The starting design is a 120-residue nanobody, modelled against an NlpC/P60 family protein from Arcobacter sp. FWKO B.

Target sequence: MLLQKRFYLVKRVISACLLFLTTTLISDPLNSAEPSVFTETHDTKQAPLEVKNNQNFVEDVKTFLDTEYKKLQDKILEFAFSFLGQGYKFGASAKSAKTDCSLYTKNVFAKLGIDLPRTSFEQSNLGKLVSKDELQVGDLLFFRTYKRTPSHVGIYIGDNQMIHASFNSNEVKIDSLDKKYYKDRFLFAKRVI

Starting nanobody: QVQLVESGGGLVQAGGSLRLSCAASGSTFNIRLMGWYRQAPGKQREVVATSSLGGITNYADSVKGRFTISRDNDKNTVDLQMNNLKPEDTADYYCRALQLGPSYKVYDYWGQGTQVTVSS

The two are predicted to dock like this:
């Protein structure tokens, strides 16, 4: 919850700042009453200085956003790995949860303050669609196993690997996406962060 | 890479305490998880407790309130304080470390284990 809200708030502020910056730099010669629309003085070459300052600010904002996103990915890895080797009985009050890996993903993302729905099918309807060659750490991976619709979900952890609650071993484990079983059953990925 | 050495096992009476220690040596950068696992005779290996690089801990239900995991990131050690030991805690205890490489490649290391025997 807090990390998700923090990330969205930062993203909204940065987007507003970028829009404001471009608008003020591009459009305000019409306010010729010397507004400090930009920090330049009228005595100097305003265009080169304004362009240089705008470029530096945009670079700093991009670096900040990239850094905050990587911190979120690191948190996902931390929470995901913390369940490694635990039996899927962790959601034990749901006796059928052994056949549904989505409780694992729900528990991991709950530690980030992100409330995923209970089933893999419902989770598959969230977020932005991601192509396989654009996968990033934290992306949800959806597979068809016993149904033609999404019936299994895992978390992408990089290097063509996922962490998930495995049916066969009834525990949280890491598997390669290059294994024929998962390669043949992969449907799509979703980004929810 | 990384070598894990466990210590602190032994024989203890029920109700007693032991402290296990594990030290990681070698190329120990970016060890994301350290933890303790155990295997009793005739049973599968199971997780006991884990500690992440950022201080997130998890415990098996059977040991909550009795065992405490602590990790020193500077020394690359992980300790397991085991209190109020029971005969069912008898097992080989293994240290585990999960290291993440620059391309997100996962390296999974295990120690040789240390025996804990709890007598009734």
């Amino acid at each position: 919850m807090l990390l998700q809200k923090r990330f969205y708030l930062v993203k909204r502020v940065i987007s507003a700042c970028l829009l404001f910056l471009t608008t003020t730099l591009i459009s305000d010669p019409l306010n010729s009453a010397e507004p400090s629309v930009f920090t330049e003085t009228h005595d100097t070459k305003q265009a080169p200085l304004e362009v240089k300052n705008n470029q530096n600010f945009v670079e700093d904002v991009k670096t900040f956003l990239d850094t905050e996103y990587k911190k979120l990915q690191d948190k996902i890895l931390e929470f995901a790995f913390s369940f490694l080797g635990q039996g899927y009985k962790f959601g034990a009050s749901a006796k059928s949860a052994k056949t549904d890996c989505s409780l694992y993903t729900k528990n991991v993302f709950a530690k980030l303050g992100i409330d995923l729905p209970r089933t893999s099918f419902e989770q598959s309807n969230l977020g932005k669609l991601v192509s396989k060659d654009e996968l990033q750490v934290g992306d949800l991976l959806f597979f068809r196993t016993y149904k033609r619709t999404p019936s299994h979900v895992g978390i992408y952890i990089g290097d063509n690997q996922m962490i998930h609650a495995s049916f066969n071993s009834n525990e949280v484990k890491i598997d390669s996406l290059d294994k024929k079983y998962y390669k043949d059953r992969f449907l799509f990925a979703k980004r929810v962060i | 890479q990384v070598q894990l050495v466990e210590s602190g096992g032994g024989l203890v009476q029920a109700g007693g305490s032991l402290r296990l220690s594990c030290a990681a040596s070698g190329s120990t950068f970016n060890i994301r998880l350290m933890g303790w696992y155990r295997q009793a005779p005739g049973k599968q290996r199971e997780v006991v407790a884990t500690s992440s690089l950022g201080g997130i801990t998890n415990y098996a239900d059977s040991v909550k309130g009795r065992f405490t995991i602590s990790r020193d990131n500077d020394k690359n050690t992980v300790d397991l304080q085991m209190n109020n030991l029971k005969p069912e805690d008898t097992a080989d205890y293994y240290c585990r470390a999960l290291q993440l490489g620059p391309s997100y490649k996962v390296y999974d290391y295990w120690g040789q284990g240390t025996q804990v025997t709890v007598s009734s």

Numbering runs sequentially along each chain, without an antibody scheme. The nanobody sits across a target helix bearing Asp74, Glu78, Phe81 and Ser82, and over the following loop around Leu84. CDR1 and CDR2 meet the helix, the framework touches the loop, and CDR3 reaches nearby strands. All complexes here are computer models, and every binding outcome is a prediction drawn from them.

## Positions 33 and 50

What does p.Leu33Tyr/p.Thr50Arg do? In the binder, Leu33 rests against target Phe81 and Leu84, while Thr50 hydrogen-bonds to the backbone of target Ser82.

The variant is predicted to bind far more weakly, and the starting design remains the baseline. The model finds no reliable placement, so new contacts are unknown. Both replacements are bulkier and may crowd the helix, but neither can be singled out.

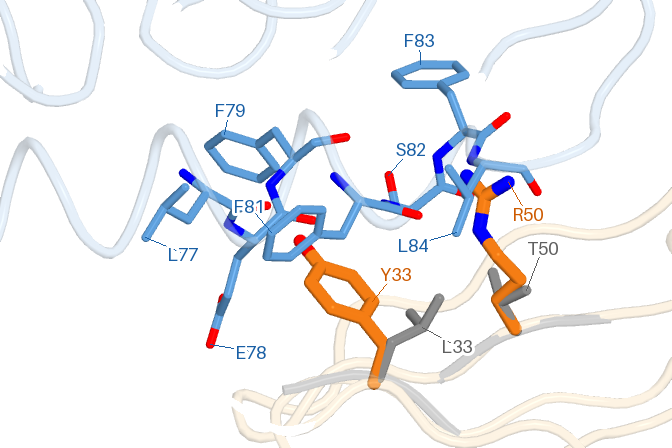
The p.Leu33Tyr/p.Thr50Arg variant is laid onto the earlier pose near target Phe81, Ser82 and Leu84, with old side chains gray, new ones orange and target residues blue. Throughout, dashed lines are the polar contacts of just the one model drawn; the text goes by what most predictions agree on, which may be fewer bonds.

## Positions 101 and 106

How does p.Gly101Ser/p.Val106Thr fare in CDR3? Gly101 has no consistent partner, and Val106 touches target Ile174.

Predicted affinity increases greatly, and this variant becomes the baseline. Thr106 hydrogen-bonds to target Gln161, while Ser101 still lacks a steady contact and binder Leu98 leaves target Leu84. Threonine offers a hydroxyl in a valine-like shape, a plausible source of the gain, though serine could also help by restraining the loop.

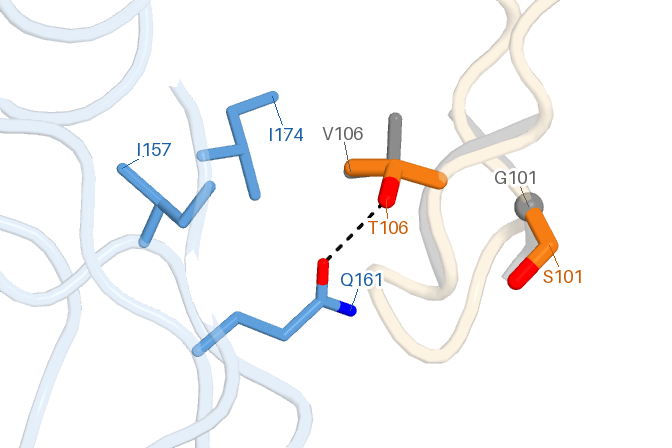
The p.Gly101Ser/p.Val106Thr substitutions are shown with target Ile157, Gln161 and Ile174.

## Position 52

What happens with p.Ser52Thr? In the baseline, this CDR2 serine hydrogen-bonds to target Glu78.

Predicted binding is improved, and the substitution joins the baseline. Thr52 keeps the hydrogen bond and also nestles against target Glu78 and Ser82. Its extra methyl group probably fills space beside the helix without sacrificing the polar contact.

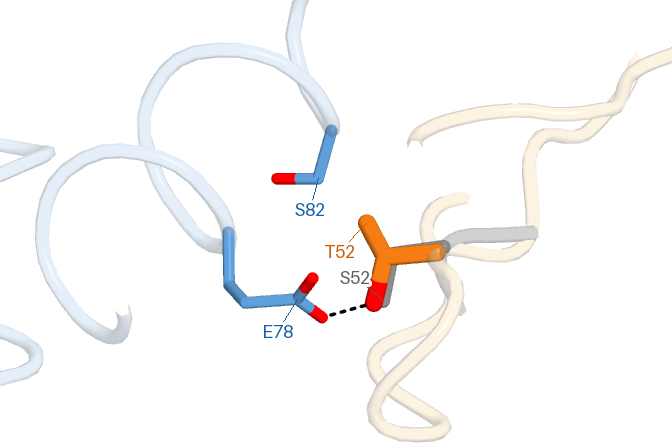
The p.Ser52Thr substitution appears beside target Glu78 and Ser82.

## Positions 100 and 106

How does CDR3 respond to p.Leu100Phe/p.Thr106Pro? Leu100 lies against target Phe81, and Thr106 hydrogen-bonds to target Gln161.

The pair is predicted to be strongly deleterious and is dropped. Phe100 touches target Phe81 and Ile157, while Pro106 meets Gln161 without the hydrogen bond. Proline lacks a hydroxyl and constrains the backbone, which could explain the loss, but the larger ring at 100 may contribute.

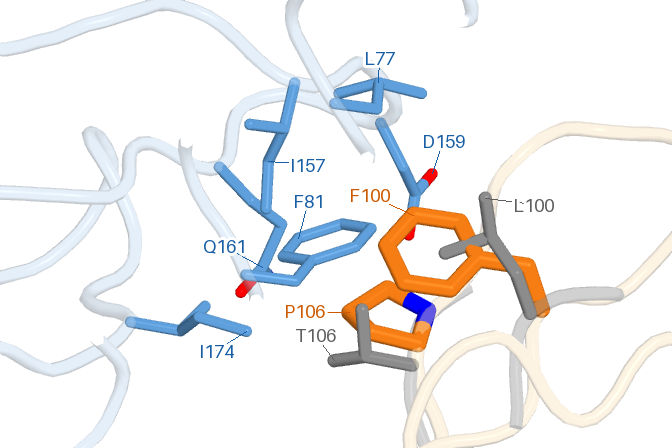
The p.Leu100Phe/p.Thr106Pro substitutions are drawn with target Phe81, Ile157 and Gln161.

## Positions 56 and 105

What comes of p.Ile56Val/p.Lys105Arg? Ile56 in CDR2 contacts target Glu78 and Phe79, and Lys105 in CDR3 leans on target Asp159.

Predicted binding is essentially unchanged, so the baseline stays. Val56 retains only Phe79, Arg105 merely grazes target Asp159 and Gln161, and binder Asn58 loses its hydrogen bond to the target Ser82 side chain. Both substitutions preserve their chemical character, which may explain the tolerance.

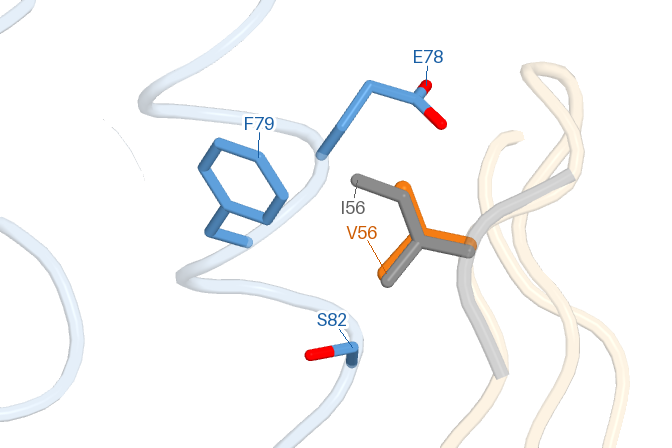
The p.Ile56Val substitution is shown near target Glu78, Phe79 and Ser82.

## Position 105

What does p.Lys105Arg do alone? The lysine it replaces sits against target Asp159.

It is predicted to be neutral and is not kept. Arg105 forms a salt bridge with Asp159, but lysine already supplies a positive charge there, so the gain may be negligible.

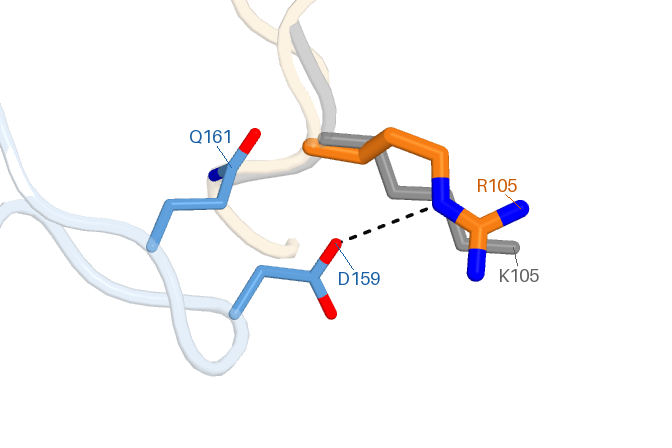
The p.Lys105Arg substitution appears with target Asp159 and Gln161.

## Positions 53 and 105

And what about p.Leu53Lys/p.Lys105Arg? Leu53 in CDR2 only brushes target Glu78, while Lys105 contacts target Asp159.

Predicted affinity holds about level, and the baseline stands. Arg105 again pairs with Asp159, and binder Asn58 loses its bond to the target Ser82 side chain. Lys53 hardly reaches Glu78, suggesting that a positive charge here is poorly placed to use that acid.

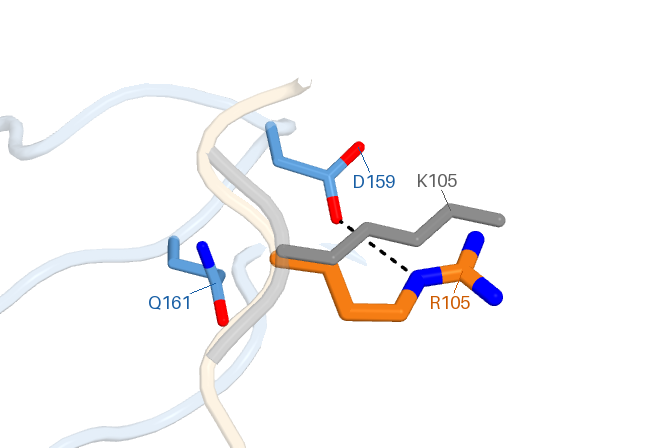
From this pair, p.Lys105Arg is drawn beside target Asp159 and Gln161.

## Position 56

How does p.Ile56Val behave by itself? Ile56 spans target Glu78 and Phe79.

The substitution is predicted to be harmless, but brings no gain and is left out. Val56 keeps Phe79 and gives up Glu78, and binder Asn58 again loses its bond to the target Ser82 side chain. Neither lost contact seems essential.

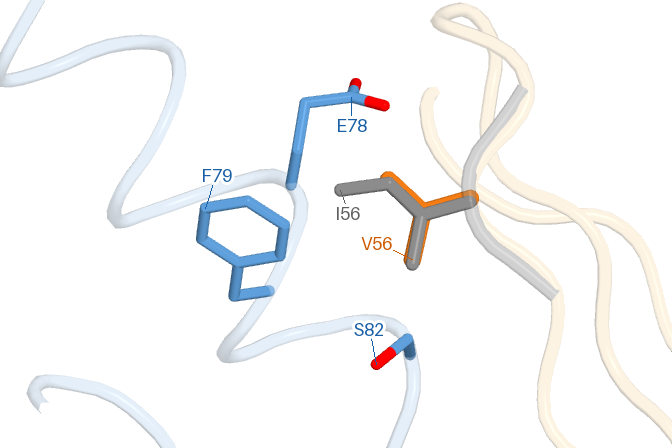
The single p.Ile56Val substitution is seen with target Glu78, Phe79 and Ser82.

## Position 32

What follows from p.Arg32Asn? This CDR1 arginine forms salt bridges with target Asp74 and Glu78 and lies along Phe81.

The variant is predicted to bind more weakly and is set aside. Short, uncharged Asn32 keeps only Phe81, so lost charge pairing is the likely cause. Binder Gln44 and Tyr104 gain hydrogen bonds to target Asn170 and Lys70, respectively, which apparently do not compensate.

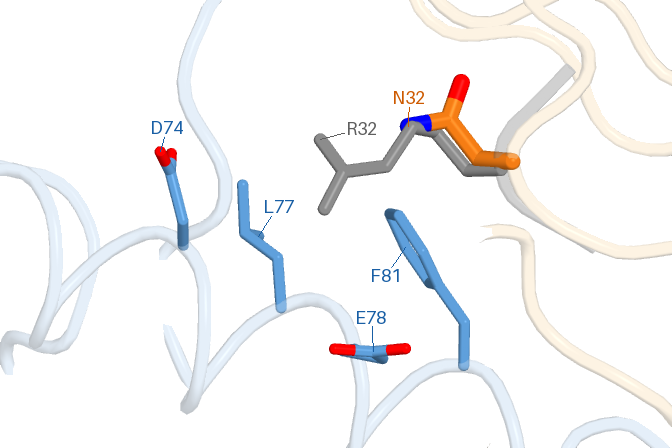
The p.Arg32Asn substitution is shown with target Asp74, Glu78 and Phe81.

## Position 98

What is the effect of p.Leu98Ser? In the baseline, this CDR3 leucine sits against target Phe81 and Ile174.

Predicted affinity decreases sharply, and leucine stays. Ser98 still meets Phe81 but not Ile174, and binder Arg96 loses touch with target Leu84, although Thr106 gains a backbone hydrogen bond to target Gln161. A small polar side chain probably leaves this hydrophobic patch poorly covered.

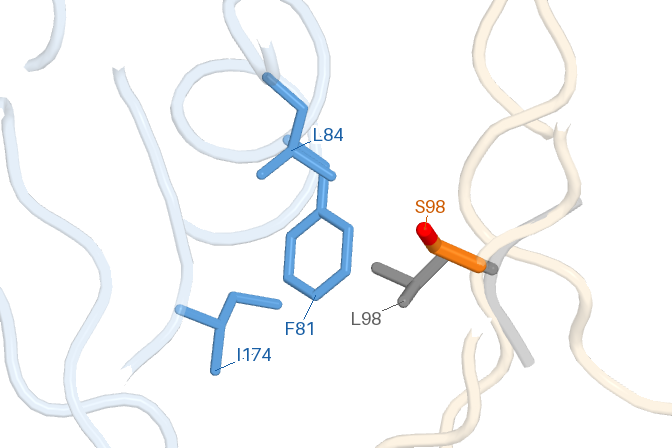
The p.Leu98Ser substitution is drawn among target Phe81, Leu84 and Ile174.

## Position 54

What does p.Gly54Phe change? Gly54 in CDR2 hydrogen-bonds through its backbone to target Glu78.

Predicted binding is much the same, and the baseline is retained. Phe54 preserves that bond and lays its ring against Glu78. There appears to be room for bulk, but an acidic neighbour likely offers an aromatic ring little reward.

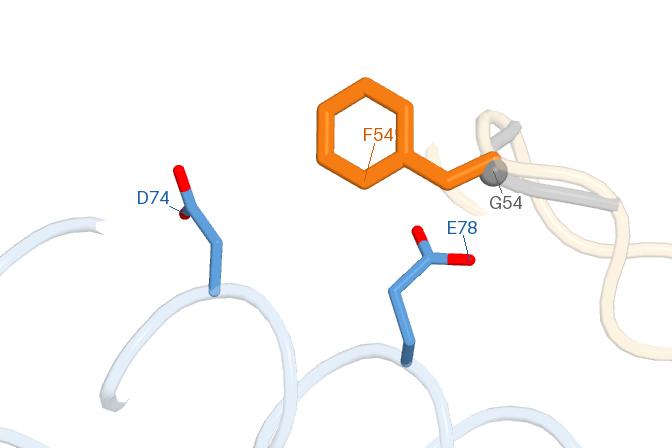
The p.Gly54Phe substitution appears near target Asp74 and Glu78.

## Positions 33 and 56

How does p.Leu33Ile/p.Ile56Val turn out? Leu33 now contacts target Leu84, and Ile56 contacts target Glu78 and Phe79.

The combination is predicted to be very harmful and is not adopted. Ile33 touches both Phe81 and Leu84 of the target, and Val56 keeps the isoleucine's partners, so the contacts do not explain the drop. Since p.Ile56Val alone is predicted to be neutral, suspicion falls on Ile33, whose branch near the backbone may fit awkwardly.

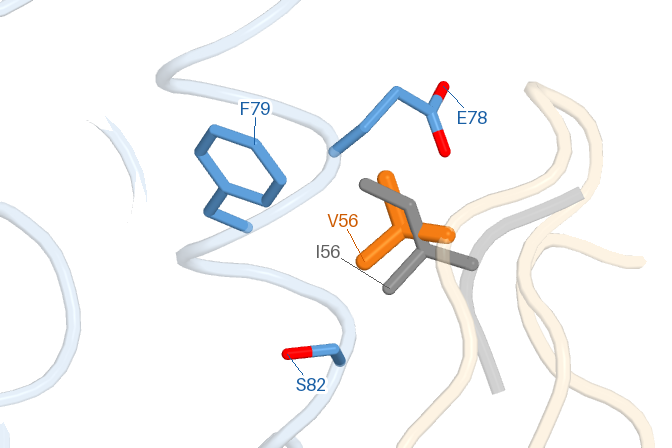
From this pair, p.Ile56Val is shown with target Glu78, Phe79 and Ser82.

## Positions 32 and 96

What results from p.Arg32Lys/p.Arg96Lys? Arg32 pairs with target Asp74 and Glu78 and touches Phe81, while Arg96 in CDR3 rests on target Leu84.

Predicted binding is greatly reduced, so both arginines remain. Lys32 contacts only Phe81, and Lys96 has no stable partner. Charge alone seems insufficient, perhaps because lysine lacks arginine's reach and flat, multiply hydrogen-bonding tip. Each substitution's share is unknown.

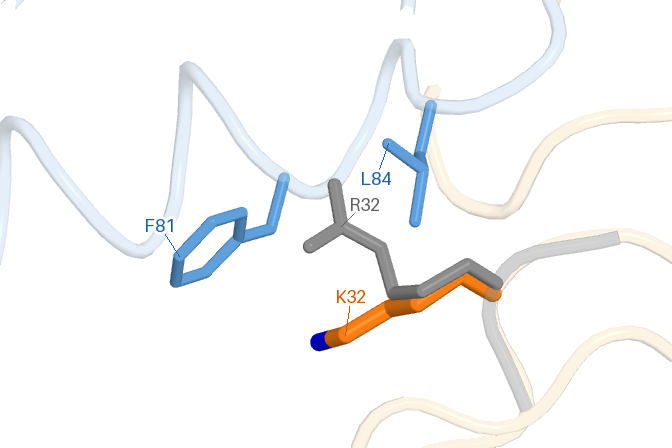
The p.Arg32Lys substitution is shown near target Phe81 and Leu84, with the old binder laid onto the new pose.

## Position 32 again

How does p.Arg32Leu compare with the baseline? It replaces the arginine that links target Asp74, Glu78 and Phe81.

Predicted affinity decreases, and the baseline holds. Leu32 lies against Glu78 and Phe81 without salt bridges, and binder Leu98 loses target Ile174. Together with the asparagine and lysine variants, this suggests that touching Phe81 cannot replace pairing with the acids.

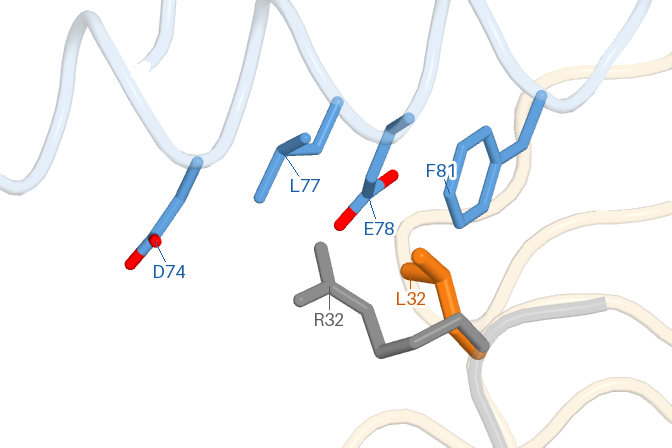
The p.Arg32Leu substitution is drawn with target Asp74, Glu78 and Phe81.

## Positions 33 and 100

What does p.Leu33Ile/p.Leu100Phe do? Leu33 touches target Leu84, and Leu100 touches target Phe81.

This variant is predicted to bind much more weakly and is discarded. Ile33 shifts to Phe81, and Phe100 meets target Leu77 and Phe81. Binder Arg32 and Leu53 gain bonds to the helix, but Tyr37 and Thr50 lose theirs to the backbone of target Leu84 and Ser82. The nanobody may be seated differently, though neither substitution is tested alone.

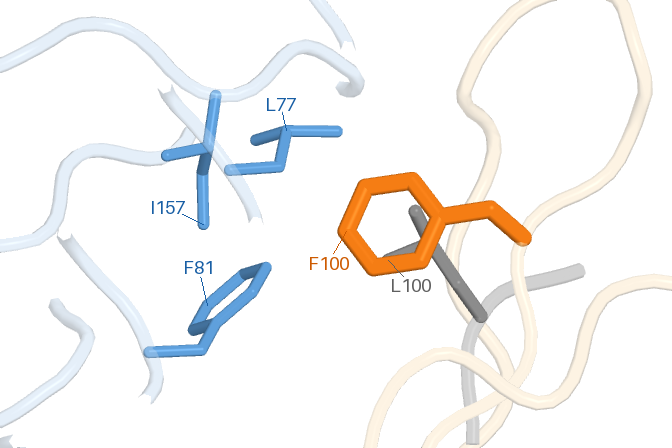
From this pair, p.Leu100Phe appears with target Leu77, Phe81 and Ile157.

## The resulting design

The best design carries p.Ser52Thr/p.Gly101Ser/p.Val106Thr. It is predicted to bind far more tightly than the start, with a confidently modelled interface.

Final nanobody: QVQLVESGGGLVQAGGSLRLSCAASGSTFNIRLMGWYRQAPGKQREVVATSTLGGITNYADSVKGRFTISRDNDKNTVDLQMNNLKPEDTADYYCRALQLSPSYKTYDYWGQGTQVTVSS

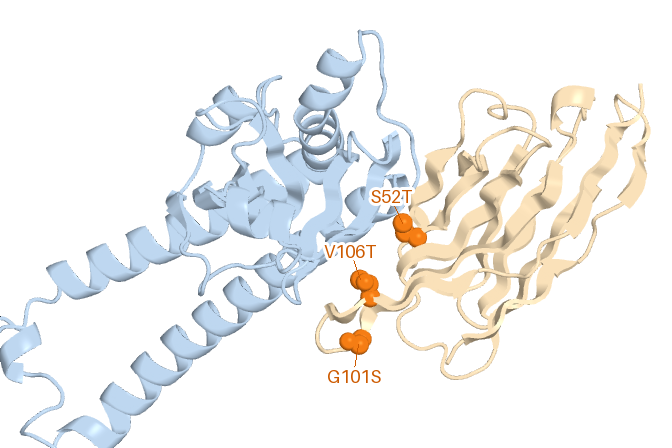
The final complex shows the target in pale blue and the binder in pale orange, with side chains that differ from the start as orange spheres.

Against this target, the predictions favor arginine at binder position 32 to engage target Asp74 and Glu78, and threonine at 52 to combine hydrogen bonding with a close fit to the helix. The hydrophobic patch of target Phe81, Leu84 and Ile174 appears to want leucine at binder position 98 and probably at 33. Thr106, facing target Gln161, is favored together with Ser101. Binder Tyr37, Thr50 and Asn58 bond to the target backbone and seem worth preserving, as do Arg96 and Leu100, though none is changed in isolation.

Binder positions 53, 54, 56 and 105 tolerate the substitutions tried, without predicted benefit. The models argue against replacing Arg32 or making position 98 small and polar. More tentatively, they discourage tyrosine or isoleucine at 33, arginine at 50, lysine at 96, phenylalanine at 100 and proline at 106.